User: The target is ATP synthase subunit delta from Gammaproteobacteria.

Target sequence: MINTQTLARPYAKAAFEFASAAGQTDSWSKMLNLAAVAVEVPEVAALLNDPRLTSESKVQALVRVLGDDADEAFRNYVQTLGENDRLSVLPTVWELYEDIKAQAEKTLEAEVETAFELSNAQLQTLAAALSKRLDRTVNLQQVVNPALIGGVLIRAGDVVVDGSVRGKLSQLAESLKS

Starting minibinder: GNDDDEDDIEAKRERVRKLKEGYEESARVFIEAVAAGELSDEEIELHLVMLSIAADQVKQAMEALN

Here is the predicted structure of the unmutated complex.
């Protein structure tokens, strides 16, 4: 049995991938929310369920409701959903999109710099401990610097944390809060 | 040459010395913070992992002298 989430997930993933590449994940969240609300309006729902209307007519009706709030890329996305008879799953698409966006926003890209290469086990252990401390999913890459004399150095964006765990990691955790 | 070998050995000894000093200072600060009750369980776990890595870095530096 195919459920609504199975049908909606590819579209939610595609929307997030496009929006993320364009730097527009917040604007796509708003556009998807508006579309999700619109398709649940009784008059719109009746149009979407009318077998006498073409998919193009259904798309045009939804795009008209969205008006200037939908940009060209989003209108093209709605067109694709319409061509596949998936306009009615837009509320589920929005829910899944928000889940994907929330997970991506909780991800921290970091580097660990050491004098000697870490084993994969050491990297995984460090990433897990750092993830627990920072309450984020840490994607950790290693950098080997034979000239390093400070032990273990962690970099996240502009912030550099040396092996002094108490002060520097607390500072990093605070700088990551909105 | 042989002169380069002696300079290389002294550089490796200095690296051992520096890494060892860093490890020992981090361990001291960590022990004092634990004794003072200043760390959460997650902070203690992270510190122990980082100290374990730092100790292994010292061990590898010492092995590179051979």
């Amino acid at each position: 049995m195919i459920n609504t989430q199975t049908l909606a997930r590819p579209y939610a993933k595609a929307a997030f991938e496009f929006a993320s590449a364009a730097g527009q994940t917040d604007s796509w969240s708003k556009m998807l929310n508006l579309a999700a609300v619109a398709v649940e309006v009784p008059e719109v729902a009746a149009l979407l369920n009318d077998p006498r209307l073409t998919s193009e007519s259904k798309v045009q009706a939804l795009v008209r409701v969205l008006g200037d709030d939908a940009d060209e890329a989003f209108r093209n996305y709605v067109q694709t959903l319409g061509e596949n008879d998936r306009l009615s799953v837009l509320p589920t698409v929005w829910e899944l999109y928000e889940d994907i966006k929330a997970q991506a926003e909780k991800t921290l890209e970091a580097e660990v710099e050491t004098a000697f290469e870490l084993s994969n086990a050491q990297l995984q252990t460090l990433a897990a401990a750092l993830s627990k401390r920072l309450d984020r999913t840490v994607n950790l890459q290693q950098v080997v610097n034979p000239a390093l004399i400070g032990g273990v150095l962690i970099r996240a964006g502009d912030v550099v944390v040396d092996g002094s765990v108490r002060g520097k990691l607390s500072q990093l955790a605070e700088s990551l809060k909105s | 040459g042989n002169d380069d070998d002696e300079d290389d050995i002294e550089a490796k000894r200095e690296r051992v010395r520096k890494l060892k000093e860093g490890y020992e200072e981090s361990a001291r600060v960590f022990i004092e913070a634990v004794a003072a009750g200043e760390l959460s369980d997650e902070e203690i776990e992270l510190h122990l992992v980082m100290l374990s890595i730092a100790a292994d870095q010292v061990k590898q530096a010492m092995e590179a002298l051979n």

Advisor: All structures and outcomes here are inferred from a model's predictions of the interface, not measured.

User: What does K18Y+I53D+Q57F do to the binder?

Advisor: It underperforms the parent, here the starting design, by a wide margin in silico, and yields no reliable pose. In the parent, Lys18 on the first helix touches target Ile149. On the second, Ile53 rests against target Leu126 and Val152, while Gln57 hydrogen-bonds to the target backbone. Burying a charge at 53 is probably costly, though no change is isolated.

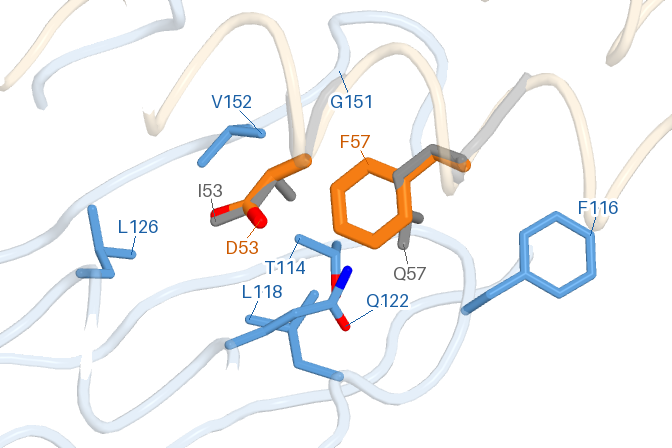
I53D+Q57F overlaid on the parent's pose, with old side chains gray, new ones orange, and target residues, including Phe116, Leu126 and Val152, blue. Dashes in these pictures mark polar contacts in a single prediction; the discussion ignores those that don't recur across predictions.

User: And E42M+D56G?

Advisor: This variant underperforms severely and cannot be placed with confidence. The parent's Glu42 lies against target Lys132, and its Asp56 hydrogen-bonds to target Gln122. Methionine removes a complementary charge, while glycine gives up that bond and may loosen the second helix.

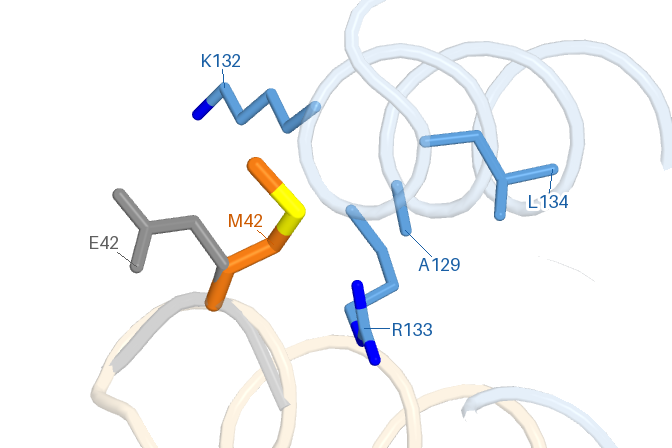
E42M on the parent's pose, near target Lys132 and Arg133.

User: How about E43P+E45M+A54I?

Advisor: It heavily underperforms, with no dependable pose. Binder Glu43 and Glu45 normally form salt bridges with target Arg133 and Lys132, and Ala54 grazes target Val152. Both acids disappear, and proline may also distort the helix.

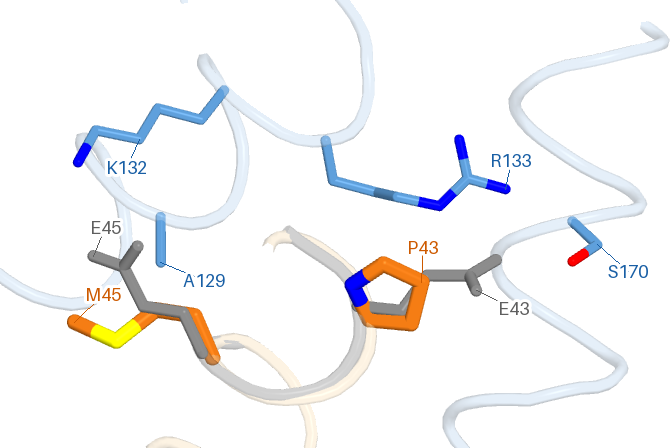
E43P+E45M superimposed on the parent's pose, beside target Lys132 and Arg133.

User: What happens with D7E+E43D?

Advisor: It comes out about level in silico, so the parent stays. Binder position 7 makes no lasting target contact with either acid. Asp43 keeps the packing and salt bridge with target Arg133, suggesting that a shorter acid serves there too.

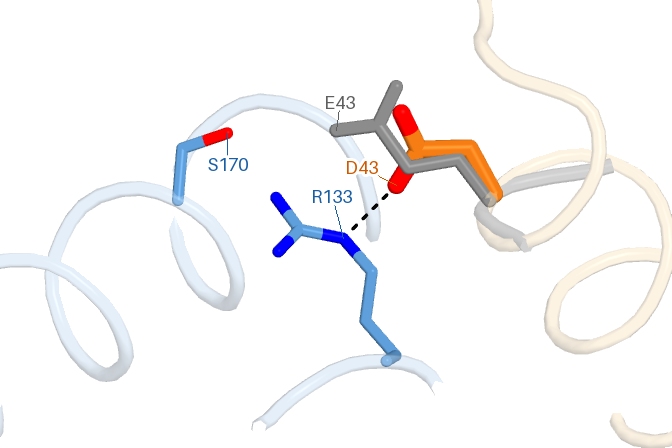
E43D with target Arg133 and Ser170.

User: What about E45W+Q57F?

Advisor: The parent outperforms it. Binder Trp45 trades the salt bridge with target Lys132 for packing against Ala129. Binder Phe57 touches target Thr114, Ala115, Phe116 and Leu118, but cannot make glutamine's hydrogen bonds to the Ala115 and Phe116 backbone. Binder His47 also loses target Val165. The added packing apparently cannot repay the lost polar contacts.

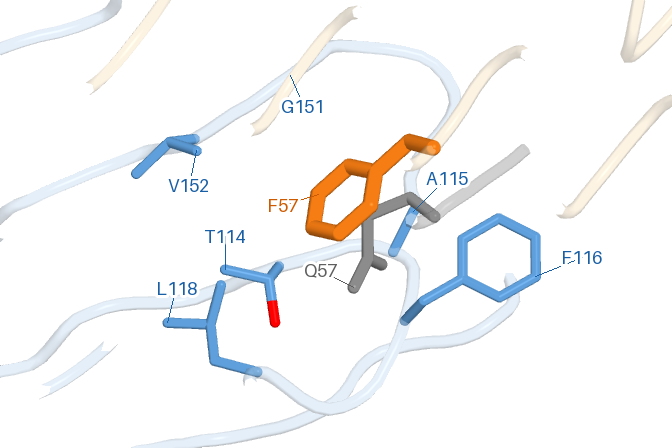
Q57F among target Thr114, Ala115, Phe116 and Leu118.

User: How does E45D+Q60E fare?

Advisor: It underperforms sharply, leaving the pose uncertain. The parent's Glu45 pairs with target Lys132, and its Gln60 leans on target Phe116. Shorter reach at 45 or repulsion from target Glu117 might matter, but the contacts do not readily explain so large a drop.

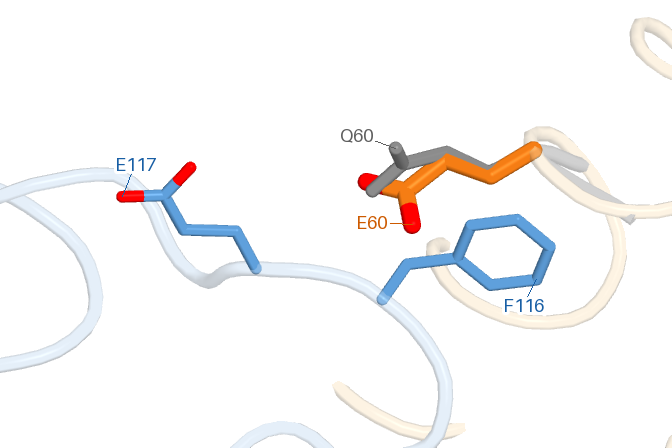
Q60E laid over the parent's pose, by target Phe116 and Glu117.

User: And K18A+E43S+A61W?

Advisor: This one underperforms in silico. Binder Ala18 and Trp61 still touch target Ile149 and Phe116 respectively, but Ser43 offers target Arg133 a hydrogen bond in place of a salt bridge. The binder shifts, gaining contacts with target Gly150 and Val161 while losing others, including that of its Ile53 with target Val152. Any of the changes could be responsible.

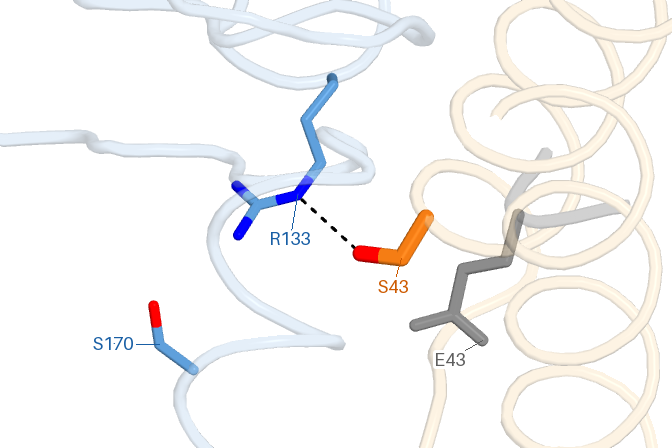
E43S next to target Arg133 and Ser170.

User: What comes of I53W+A54M?

Advisor: The parent far outperforms it, and no trustworthy pose emerges. Binder Ile53 originally fits against target Leu126 and Val152, with Ala54 just brushing the latter. Enlarging both neighbors probably overfills the space.

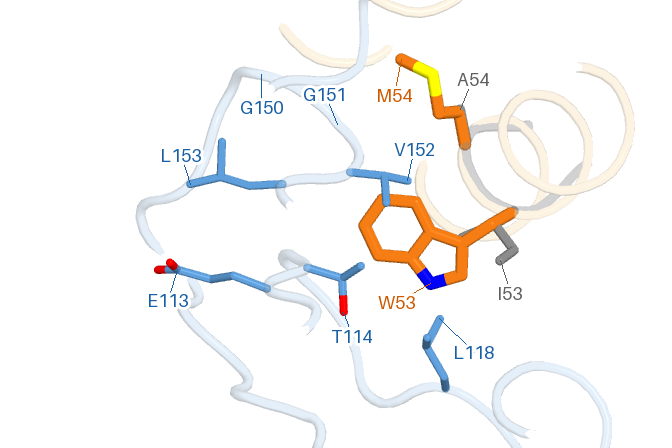
I53W+A54M placed on the parent's pose, near target Thr114, Leu118 and Val152.

User: How about E43Q+V49Y?

Advisor: It underperforms greatly, without a reliable pose. Neutral glutamine cannot keep the salt bridge to target Arg133, and tyrosine may be too large where binder Val49 meets the target helix at Thr125 and Leu126.

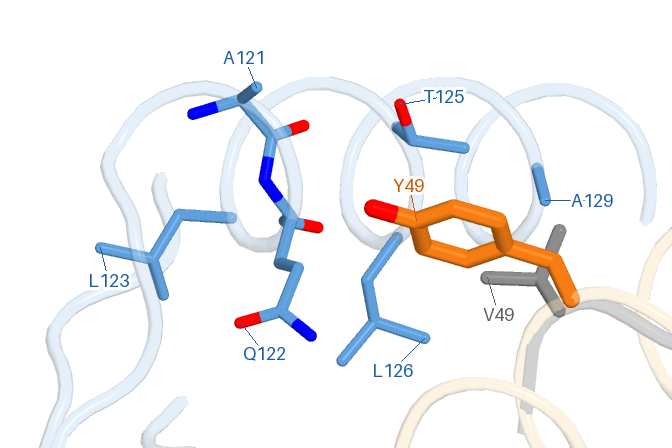
V49Y overlaid on the parent's pose, facing target Thr125 and Leu126.

User: What does L46E+V49Q+A61L give?

Advisor: It too underperforms by a large margin, with its placement unresolved. Binder Leu46 normally nestles among target Ala129, Leu130, Arg133 and Leu169, while Val49 meets the same target helix and Ala61 touches target Phe116. Polar side chains at 46 and 49 likely suit this largely hydrophobic surface poorly.

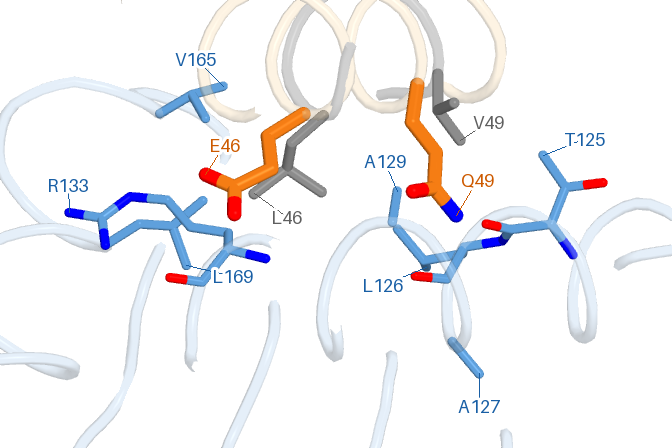
L46E+V49Q on the parent's pose, with target Leu126, Ala129, Arg133 and Leu169.

User: And E43Q+M50Y?

Advisor: In silico it underperforms drastically, and the pose is doubtful. Binder Glu43's charge pairing with target Arg133 is removed, and a rigid ring replaces flexible Met50, which lies on target strand residues Val152 and Ile154. Crowding is plausible, but cannot be separated from the lost charge.

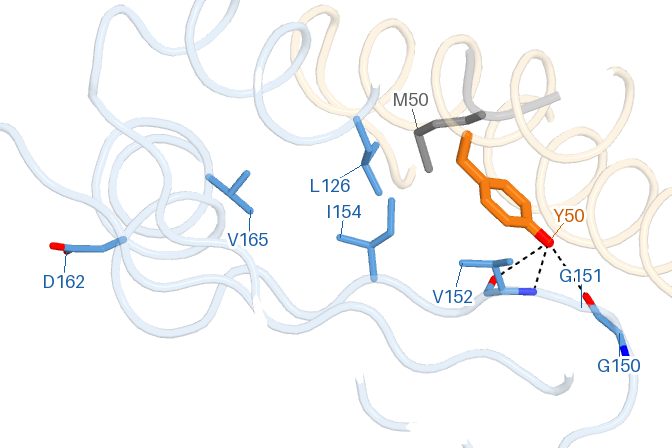
M50Y near target Val152 and Ile154.

User: What about A33Q+I53M?

Advisor: It strongly underperforms. On the binder's first helix, Gln33 presses against target Arg166, which alanine only skims. Binder Met53 keeps target Leu126 and reaches Leu118 and Gln122 but leaves Val152, and binder His47 loses target Val165. Isoleucine's branched shape may matter as well as its hydrophobicity.

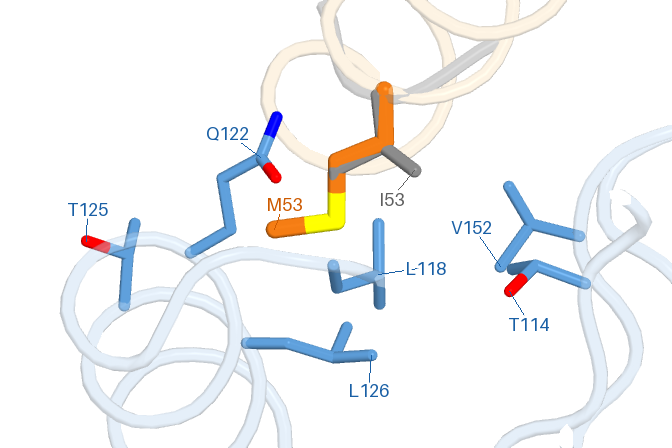
I53M among target Leu118, Gln122, Leu126 and Val152.

User: How does H47Y+A54S do?

Advisor: It outperforms the parent in silico and takes its place. On the binder's second helix, His47 touches target Val165, whereas Tyr47 lies against target Gly163 and Leu169. Binder Ser54 stays marginal, brushing target Gly151 and Val152. The larger ring may cover its patch better, although either change could supply the gain.

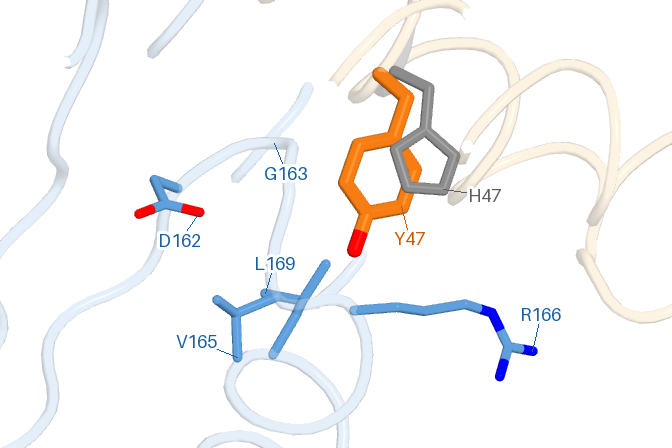
H47Y with target Gly163, Val165 and Leu169.

User: What happens with G22S+V29A+Q60K?

Advisor: This variant outperforms the new parent, so its changes carry forward too. On the binder's first helix, Ser22 hydrogen-bonds to the backbone of target Gly150, where glycine makes no stable contact; position 29 remains off the interface. Binder Lys60 keeps target Phe116 and adds a hydrogen bond to the Glu117 backbone, while binder Ala64 also settles against Phe116. Anchoring both target loops plausibly helps.

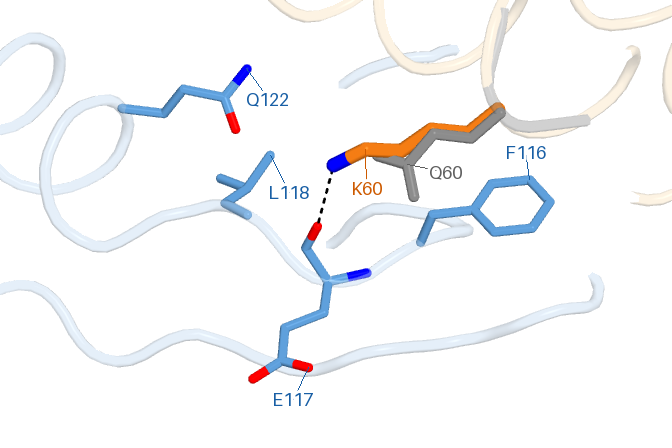
Q60K beside target Phe116 and Glu117.

User: And E38L+Q57N?

Advisor: It underperforms. The binder's loop residue Glu38 has no persistent contact in this parent, while Leu38 reaches target Lys168. Binder Asn57 hydrogen-bonds to target Thr114 and the Gly151 backbone instead of the Ala115 and Phe116 backbone. Binder Arg15 and Tyr47 gain contacts, but Ile53 loses target Leu126 and Ala64 loses target Phe116. The shorter amide may seat the helix less well.

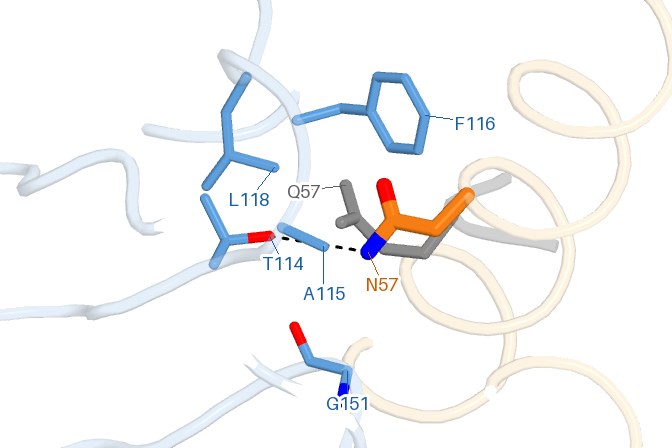
Q57N with target Thr114, Phe116 and Gly151.

User: How about V49T+Q57N?

Advisor: The parent outperforms it by far. Binder Thr49 keeps valine's contacts with target Thr125 and Leu126, but brings a hydroxyl to them. Asn57 again bonds to target Thr114 and lacks glutamine's backbone bonds. Binder Ser22 loses its bond to target Gly150, and Ala64 leaves target Phe116. Polarity at 49 may compound the shortening at 57.

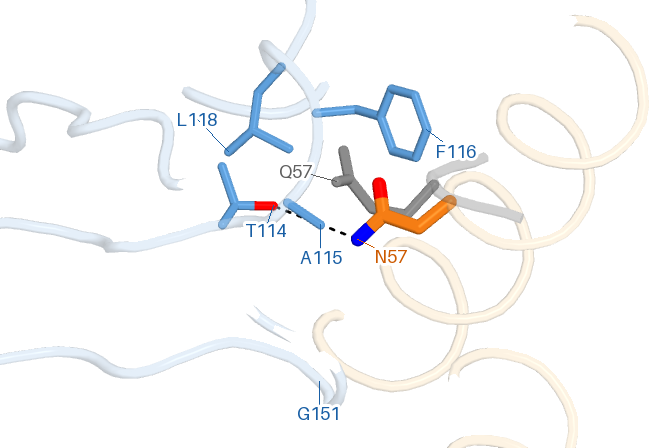
Q57N near target Thr114, Ala115 and Phe116.

User: Which design is best overall?

Advisor: The one carrying G22S+V29A+H47Y+A54S+Q60K, which outperforms the start in silico and has a confidently predicted interface.

Its sequence: GNDDDEDDIEAKRERVRKLKESYEESARAFIEAVAAGELSDEEIELYLVMLSISADQVKKAMEALN

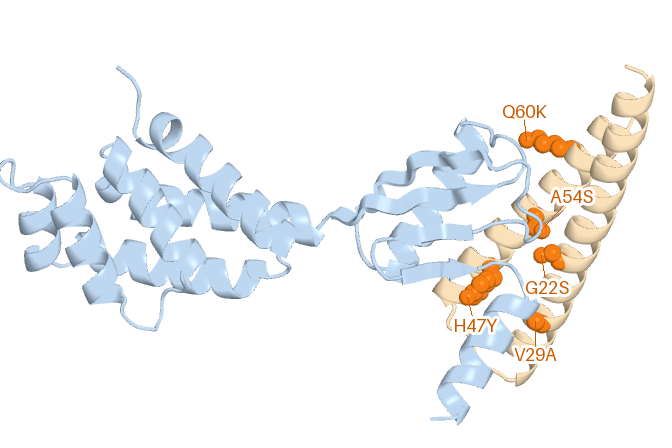
The whole final complex, target pale blue and binder pale orange, with side chains that differ from the start as orange spheres.

User: What does this target want from a binder?

Advisor: The predictions favor a helix with a hydrophobic stripe of Leu46, Val49, Met50 and Ile53, fitted against the target helix around Leu126 and strand residues Val152 and Ile154. At one end, binder acids at 42, 43 and 45 face target Lys132 and Arg133, with aspartate tolerated at 43. At the other, binder Asp56 bonds to target Gln122, and binder Arg15, Gln57, Lys60, Ala61 and Ala64 surround target Phe116.

They also favor side chains that hydrogen-bond to the target's loop backbones, as binder Ser22, Gln57 and Lys60 do. Binder Tyr47 accompanies a gain, but is not among the final design's steady contacts.

Since changes come in groups, individual lessons remain inferences. The predictions disfavor bulky or polar replacements in the stripe, loss of the acids, proline or glycine in the second helix, and replacing Gln57, even with asparagine.